Editing a nanobody against ApaG

The Co2+/Mg2+ efflux protein ApaG from Saccharibacter offers a mixed surface of strands and loops, where hydrophobic side chains and exposed backbone lie among charged groups. A binder must cover the greasy parts without burying polar atoms that find no partner. All structures and binding outcomes here come from a model, and none is measured.

Target: MKAPPCYTATTHDVVVSVRTFWLEEHSTPEESQYAWLYHVVIDNGSSENLQLLSRSWTTLDANGQREDTQGLGVVGEQPFIAAKGQYQYTSGAELKTPTGFMKGLFHMIAPDSRQHFDITIPTVSLDSPHHGGLIH

Starting nanobody: QVQLVETGGGLVQPGGSLRLSCTASGFSISFREITWYRQAPGKQRELVAVIGAYDGRTNYTDSVRGRFTISRDNTKNMVYLQMNSLKPEDTAVYYCNVEGIKSWGQGTQVTVSS

The predicted pose of the binder on its target:
Amino acid sequence: MKAPPCYTATTHDVVVSVRTFWLEEHSTPEESQYAWLYHVVIDNGSSENLQLLSRSWTTLDANGQREDTQGLGVVGEQPFIAAKGQYQYTSGAELKTPTGFMKGLFHMIAPDSRQHFDITIPTVSLDSPHHGGLIH
Amino acid sequence: QVQLVETGGGLVQPGGSLRLSCTASGFSISFREITWYRQAPGKQRELVAVIGAYDGRTNYTDSVRGRFTISRDNTKNMVYLQMNSLKPEDTAVYYCNVEGIKSWGQGTQVTVSS
Repeated sequence: MKAPPCYTATTHDVVVSVRTFWLEEHSTPEESQYAWLYHVVIDNGSSENLQLLSRSWTTLDANGQREDTQGLGVVGEQPFIAAKGQYQYTSGAELKTPTGFMKGLFHMIAPDSRQHFDITIPTVSLDSPHHGGLIH
Repeated sequence: QVQLVETGGGLVQPGGSLRLSCTASGFSISFREITWYRQAPGKQRELVAVIGAYDGRTNYTDSVRGRFTISRDNTKNMVYLQMNSLKPEDTAVYYCNVEGIKSWGQGTQVTVSS
């Protein structure tokens, strides 16, 4: 069994890792519905406690259709991520095409110093076995 | 033709219940985070309840926790807000919002009065 793709970005001492999982059973290519799970791990390698305030995501499908989203925390939760600690969650994405990209930012605060940070979410390639059917 | 339509509002006495529905058309709500907001006259729109894109995780603003329940039915492309033990301060226009969708519906009015 192949390991799922993993994408990583580092901002200061914070590492964001994203793994993607193609969801064949939840996709309907004949109706232009292509779905993935993605699992996010945020490793706070700094000496400061951080709080995730909001996130911004951009998706771009193979037809050039762009969606931009913003959300409060993760499901409205604004978790604290302790110094040297970790936070992780799983979510999903759906595109109208069998391939595309995701990227974004986590907007965080260090409560003790009251500094705000934009933490890069890596650019993630969303790929499926159906990509050959769209190239023409 | 992306559209969100909220229904189920109405006039209800304190302590009563209502179930709001949000019907999405022109797109799928699958794998999208969904939020109910409300706006009382002269106030800013505030978050009420959120349901996650994947695992059914939910969250609520403190003033409704334990009284309101958000749920979704992806096969019907619908989202619900069950509102129990309603109070006058719950009076507002309620809106649903779906991750990645910038348009808003007309909302549905909830009025709780004695």

Numbering is sequential along each chain, not by an antibody scheme. Edited residues always belong to the binder. Each design is built on and compared with the reference, the best design so far, which is initially the starting nanobody.

1. The edits are Ser28 to Pro in CDR1, and Gly52 to Asn and Tyr54 to Arg in CDR2. Ser28 grazes target Gln33 and Glu94, Gly52 grazes Val75, and Tyr54 packs on Leu37, Thr90 and Ser91. The computed verdict is strongly detrimental. No reliable pose emerges, so contacts cannot explain the loss, and the edits are dropped.

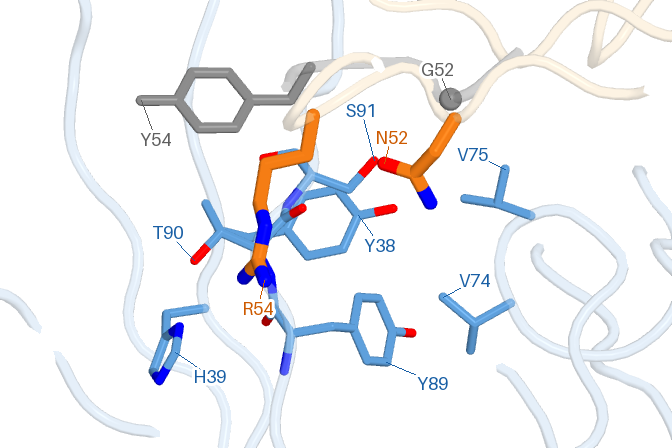
Tyr54 to Arg and Gly52 to Asn, overlaid on the reference pose near target Val75, Thr90 and Ser91, with old side chains gray, new ones orange and target residues blue. Only one of the repeated predictions is pictured each time, with dashes for its possible hydrogen bonds; a bond that most other predictions lack is treated as absent in the text.

2. Val50 to Trp changes a CDR2 residue that rests on target Val75. As I read the prediction, this is a large gain for binding. The indole covers both Val75 and Gly76, probably because a broad, flat ring suits the backbone that a glycine leaves exposed. The pose shifts: binder Tyr37 and Leu47, in the framework, now pack on target Leu72, and binder Glu33 trades its hydrogen bond to the Val75 backbone for one to Ser91. This design becomes the reference.

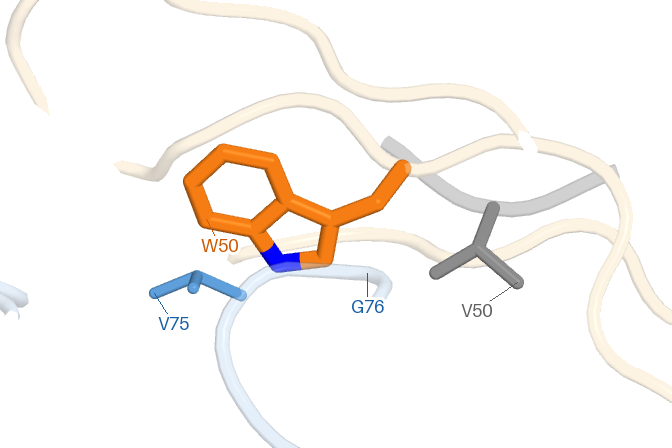
Val50 to Trp beside target Val75 and Gly76.

3. Tyr54 to Leu comes with Gly100 to Asn and Lys102 to His in CDR3. Tyr54 now packs on target His26, Leu37 and Ser91, with a backbone hydrogen bond to His26. Gly100 bonds through its backbone to Thr69, and Lys102 forms a salt bridge with Asp68. Predicted association is heavily disfavored relative to the reference. Leu54 keeps only the His26 and Leu37 packing, Asn100 makes glancing contact, and His102 touches Asp68 without the salt bridge. Binder Arg32 and Glu33 also lose their bridges to target Glu67 and Arg55. The lost charge pairs may contribute, and no edit is kept.

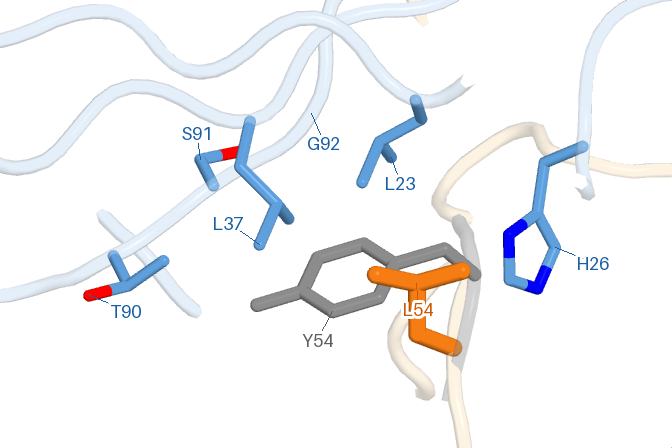
Tyr54 to Leu near target His26, Leu37 and Ser91.

4. Arg57 to Thr replaces a CDR2 residue that hydrogen-bonds to the backbone of target Thr90. If tested, this design is expected to come out behind the reference. Thr57 has no lasting contact, presumably because it is too short to reach that backbone. Arg57 stays.

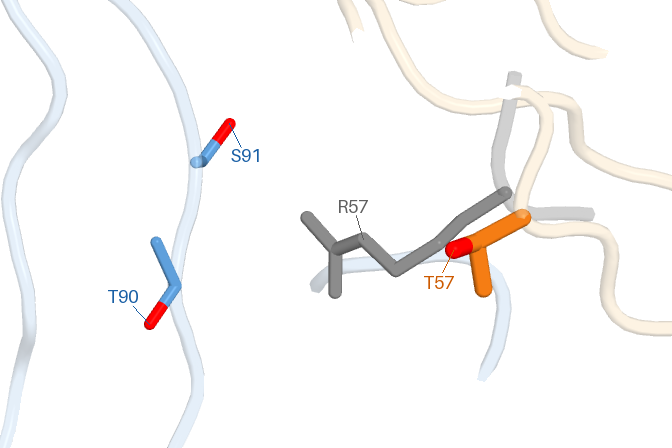
Arg57 to Thr near target Thr90 and Ser91.

5. Ser30 to Arg in CDR1 accompanies Tyr54 to Thr. Ser30 only brushes target Glu94, while Tyr54 lies against His26, Leu37 and Ser91. The variant shows greatly reduced binding in the model. Arg30 packs on His26 and bonds to its backbone, but Thr54 scarcely reaches Leu37. The new contact may not make up for the missing ring, and both edits are discarded.

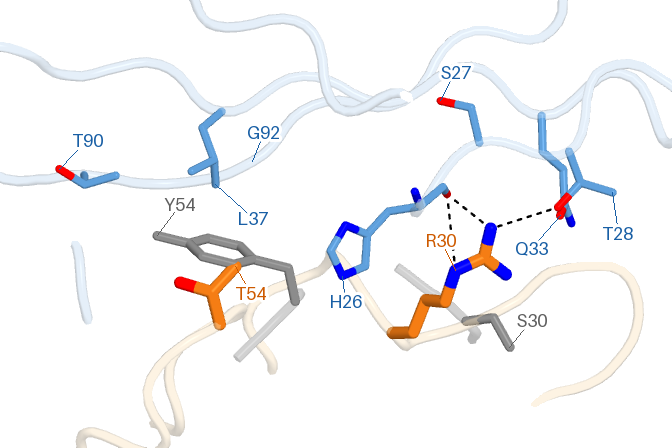
Tyr54 to Thr and Ser30 to Arg near target His26 and Leu37.

6. Tyr54 to His is paired with Asn59 to Tyr in CDR2. Tyr54 covers the target's His26 and Leu37 patch, and Asn59 bonds to the Val75 backbone and packs on Gly76. The prediction suggests that this variant binds far less strongly than the reference. It has no dependable pose from which to read a cause, and the reference stands.

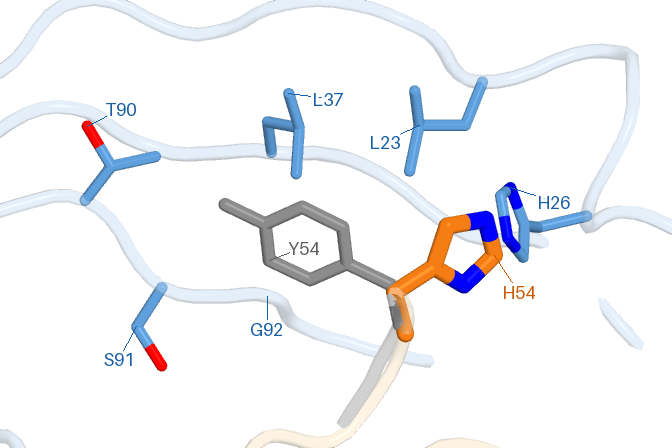
Tyr54 to His, overlaid on the reference pose near target His26, Leu37 and Ser91.

7. Phe31 to Leu and Glu33 to Phe, both in CDR1, join Tyr54 to Asn. Phe31 packs on target Leu23, His26, Ala35 and Gly92 through Glu94. Glu33 pairs with Arg55 and bonds to Ser91, and Tyr54 rests on His26 and Leu37. The modelled verdict is severely detrimental. The complex is too uncertain to interpret, and with three contacting residues changed, none can be singled out. All three edits are dropped.

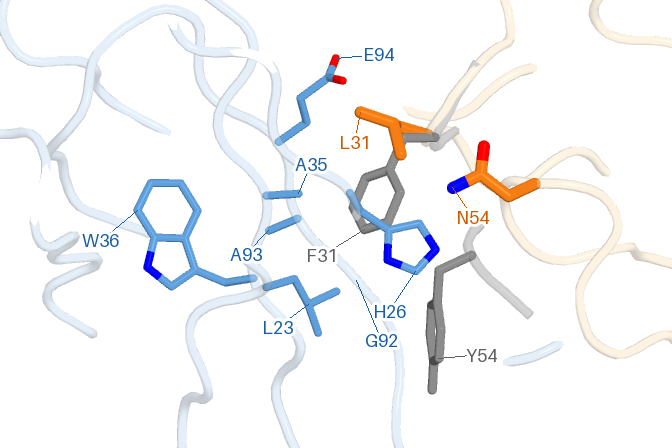
Phe31 to Leu and Tyr54 to Asn, overlaid on the reference pose near target Leu23, His26 and Ala35.

8. This design combines Ser30 to Leu, Tyr54 to His and Gly100 to Asn. The old residues respectively brush target Glu94, pack around His26 and Leu37, and bond to Thr69. I read the prediction as a large loss for binding. In a shifted pose, Leu30 still only brushes Glu94, His54 keeps just Leu37, and Asn100 packs on Thr69 without the hydrogen bond. Binder Arg32 switches from target Glu67 to Glu94, and binder Glu99 takes over target Arg55 from Glu33. The new pairs apparently fail to compensate, so nothing is kept.

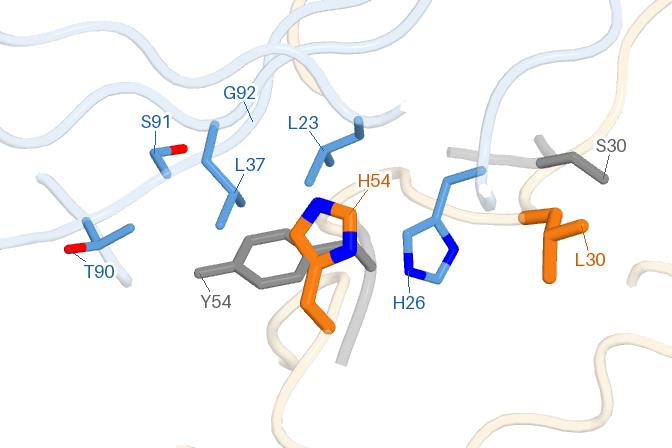
Tyr54 to His and Ser30 to Leu near target Leu23, His26 and Leu37.

9. Trp50 to Ile comes with Gly100 to Phe. Trp50 covers target Val75 and Gly76, and the Gly100 backbone bonds to Thr69. Computed association is strongly disfavored relative to the reference. No trustworthy pose is found. Removing the indole or crowding the glycine's position could each be responsible, and neither edit survives.

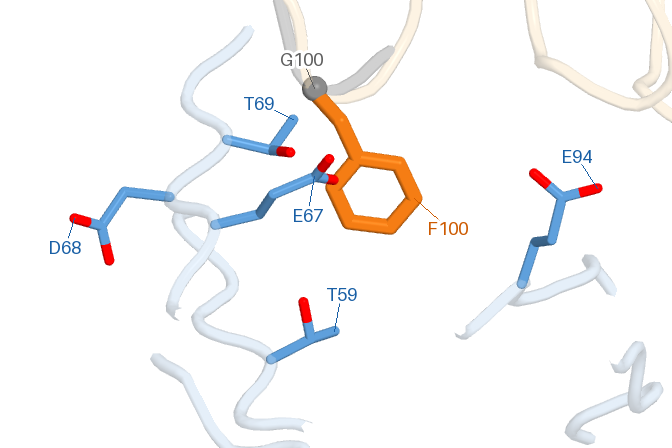
Gly100 to Phe, overlaid on the reference pose near target Glu67, Asp68 and Thr69.

10. Trp50 to Val is combined with Ala53 to Pro in CDR2 and Ile101 to Val in CDR3. Only Trp50 has steady contacts, with target Val75 and Gly76. In a test, this design is predicted to fall far behind the reference. Its pose is uncertain. Undoing the edit of design 2 is a likely cause, although proline could also distort the loop. The reference is unchanged.

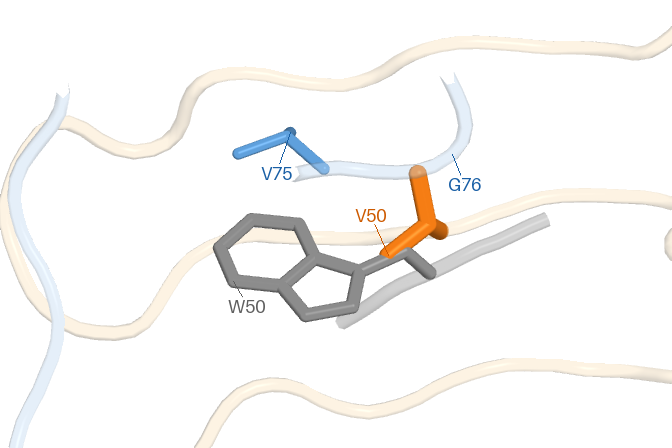
Trp50 to Val beside target Val75 and Gly76.

11. The edits are Arg32 to Lys in CDR1, Tyr54 to Ser and Arg57 to Glu. Arg32 pairs with target Glu67, Tyr54 packs around His26 and Leu37, and Arg57 bonds to the Thr90 backbone. The variant shows sharply reduced predicted binding, with no convincing pose. Glutamate cannot donate a hydrogen bond as arginine does, and serine covers little surface, but their effects cannot be separated. The edits are discarded.

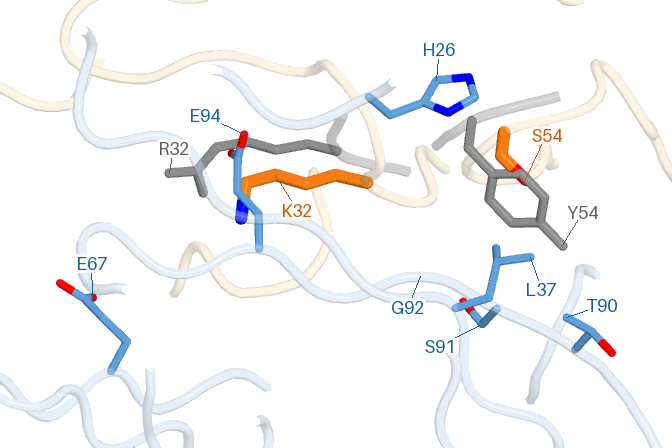
Tyr54 to Ser and Arg32 to Lys near target His26, Leu37 and Glu67.

12. Tyr54 to Phe removes just the hydroxyl from the ring that packs on target His26, Leu37 and Ser91. In the model, this variant seems to bind about as strongly as the reference. Phe54 packs on Leu23, His26, Ala35 and Gly92, which suggests that the hydroxyl is dispensable and the ring can settle in more than one way. The reference keeps Tyr54.

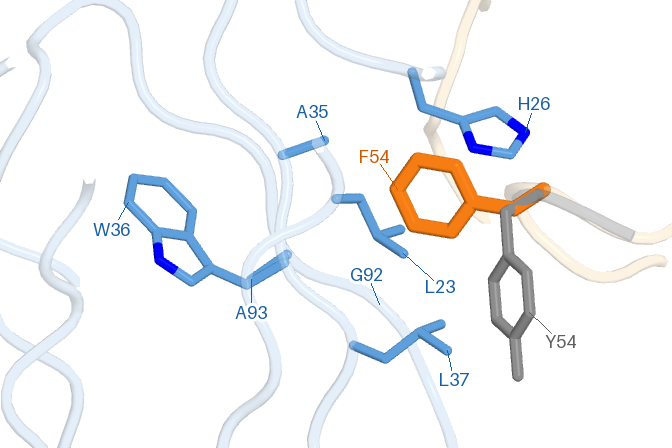
Tyr54 to Phe among target Leu23, His26, Ala35 and Gly92.

13. Ile101 to Val trims a CDR3 residue with no steady target contact. The computed verdict is inconsequential. Val101 makes no lasting contact either, so the missing methyl group probably has little bearing on the interface. Ile101 remains.

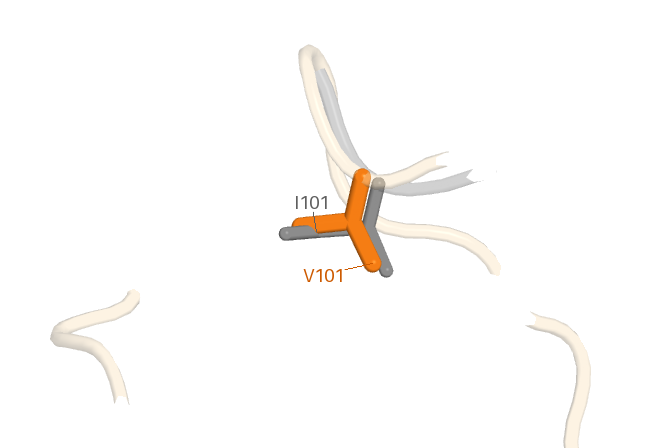
Ile101 to Val, with no target residue close enough to be drawn.

14. Arg32 to Trp, Trp50 to Phe and Tyr54 to Phe are made together. The old residues respectively pair with target Glu67, cover Val75 and Gly76, and pack around His26 and Leu37. To my eye, the prediction is a heavy loss for binding. No clear pose results. Since Phe54 alone is tolerated, suspicion falls on the bulk at 32 or the smaller ring at 50. None is carried forward.

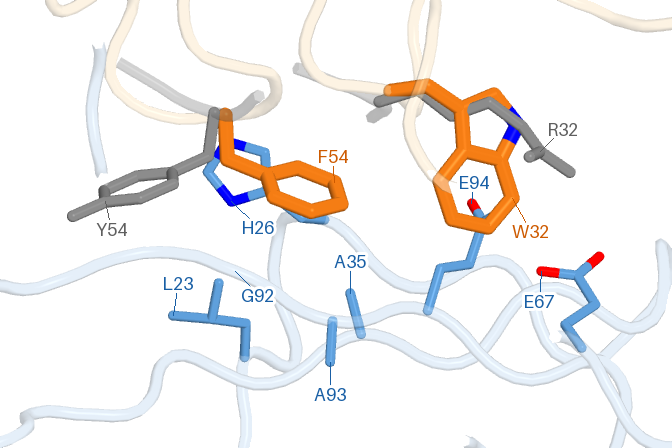
Tyr54 to Phe and Arg32 to Trp, overlaid on the reference pose near target His26, Glu67 and Glu94.

15. Tyr54 to Gly accompanies Asn59 to Gln. Tyr54 lies on target His26, Leu37 and Ser91, while Asn59 bonds to the Val75 backbone. Modelled association is much less favorable than for the reference, and the pose is unresolved. Glycine gives up all side-chain packing, and the longer amide may miss its partner, but both explanations are conjecture. The edits are dropped.

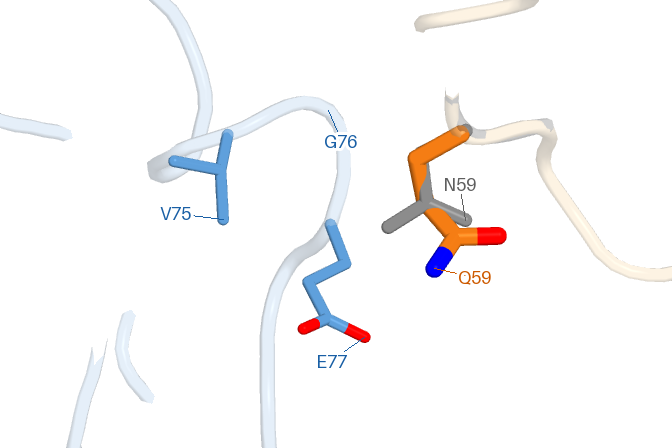
Asn59 to Gln, overlaid on the reference pose near target Val75, Gly76 and Glu77.

16. CDR1 receives Phe27 to Lys, Phe31 to Asn and Arg32 to Asn. Phe27 has no steady contact, Phe31 packs broadly around target His26, Ala35 and Glu94, and Arg32 pairs with Glu67. If tested, this design is expected to come out ahead of the reference. Lys27 forms a salt bridge with Glu94, Asn31 bonds to Glu94 and the His26 backbone, and Asn32 just brushes Glu94. As the pose shifts, binder Glu33 loses target Arg55 but gains a bond to the Gly92 backbone. Giving the Glu94 carboxylate polar partners plausibly outweighs the lost contacts, though the credit belongs to the set. This becomes the reference.

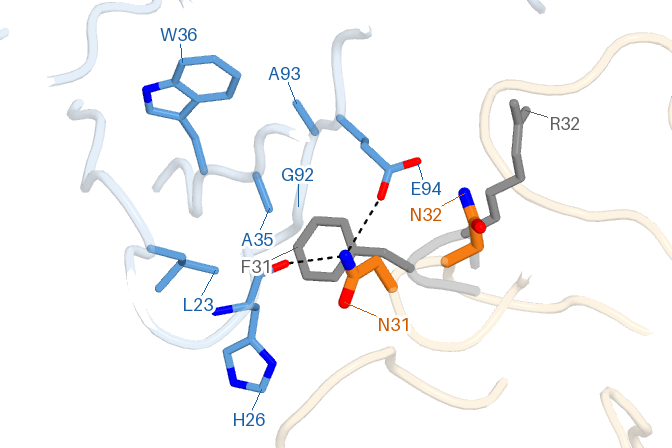
Phe31 to Asn and Arg32 to Asn near target His26, Ala35 and Glu94.

17. Tyr54 to Phe is paired with Glu99 to Asn in CDR3. In the new reference, Tyr54 packs on target Leu23, His26 and Leu37, and Glu99 forms a salt bridge with Arg55. The variant shows improved binding in the model. Phe54 adds Ala35 and Gly92 to the ring's contacts, while Asn99 only skims Arg55 and Thr69. Fuller packing may help, but Phe54 makes no difference in design 12, so the gain could come from Asn99 or from the ring's setting beside the altered CDR1. Both edits enter the reference.

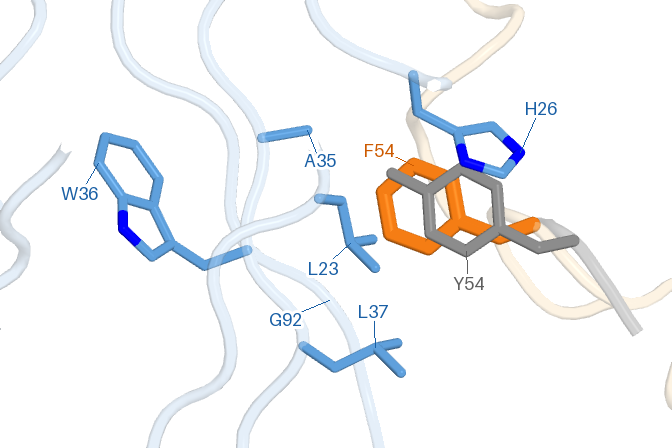
Tyr54 to Phe among target Leu23, His26, Ala35, Leu37 and Gly92.

18. The edits are Asn31 to Val, Asn59 to Pro and Ile101 to Leu. Asn31 bonds to target Glu94 and the His26 backbone, Asn59 bonds to the Val75 backbone, and Ile101 grazes Thr69. It seems from the prediction that this variant binds less strongly than the reference. Val31 packs on His26, Ala35 and Glu94, Pro59 on Gly76 and Glu77, and Leu101 on Glu67 and Thr69. The pose shifts, and binder Lys27 leaves target Glu94 for Glu67. Exchanging hydrogen bonds for nonpolar contact with these partly acidic surfaces is probably a poor trade, and the edits are not kept.

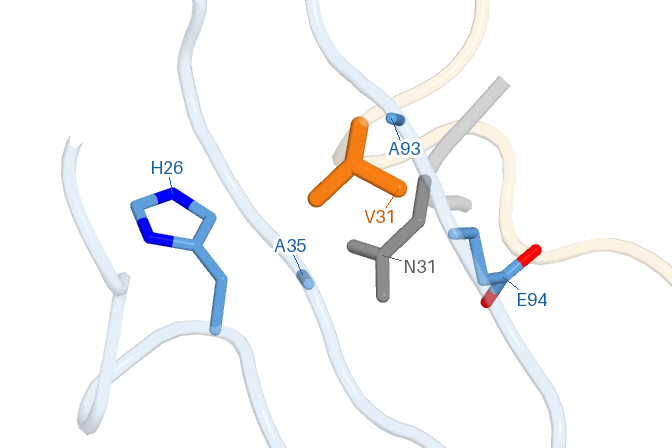
Asn31 to Val near target His26, Ala35 and Glu94.

Design 17 is the best overall, with a confidently modelled interface and far better predicted binding than the start. It carries Phe27 to Lys, Phe31 to Asn, Arg32 to Asn, Val50 to Trp, Tyr54 to Phe and Glu99 to Asn.

Final nanobody: QVQLVETGGGLVQPGGSLRLSCTASGKSISNNEITWYRQAPGKQRELVAWIGAFDGRTNYTDSVRGRFTISRDNTKNMVYLQMNSLKPEDTAVYYCNVNGIKSWGQGTQVTVSS

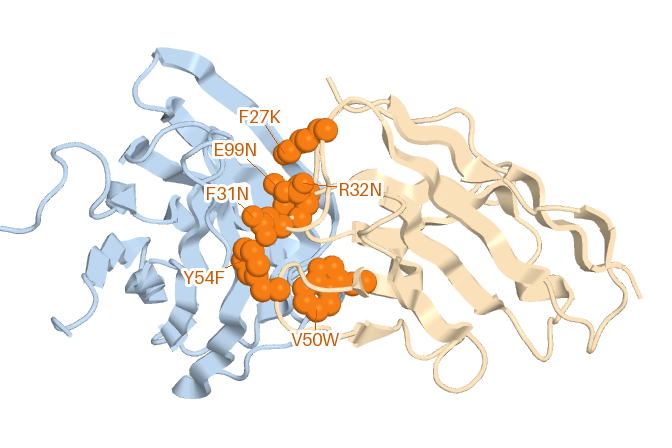
The final complex, with the target pale blue, the binder pale orange and side chains that differ from the start as orange spheres.

Against this target, the predictions favor two aromatic anchors: Trp at binder position 50 over target Val75 and Gly76, and Phe or Tyr at 54 on the patch around Leu23, His26 and Leu37. Binder Tyr37 and Leu47 extend the packing to target Leu72. Around these, the models favor polar partners: Lys27 and Asn31 for target Glu94, a long donor such as Arg57 for the Thr90 backbone, and Asn59 for the Val75 backbone. In the final model, binder Glu33 again pairs with target Arg55 and also bonds to Ser91, while binder Gly100 and Lys102 meet the strand bearing Asp68 and Gln70.

The predictions argue against shortening Arg57. They also disfavor smaller residues at 50, anything tried besides Phe or Tyr at 54, and replacing Asn59 or Gly100, although that evidence comes mostly from combined edits. Not every salt bridge needs preserving, since those of binder Arg32 and Glu99 disappear in designs predicted to bind better.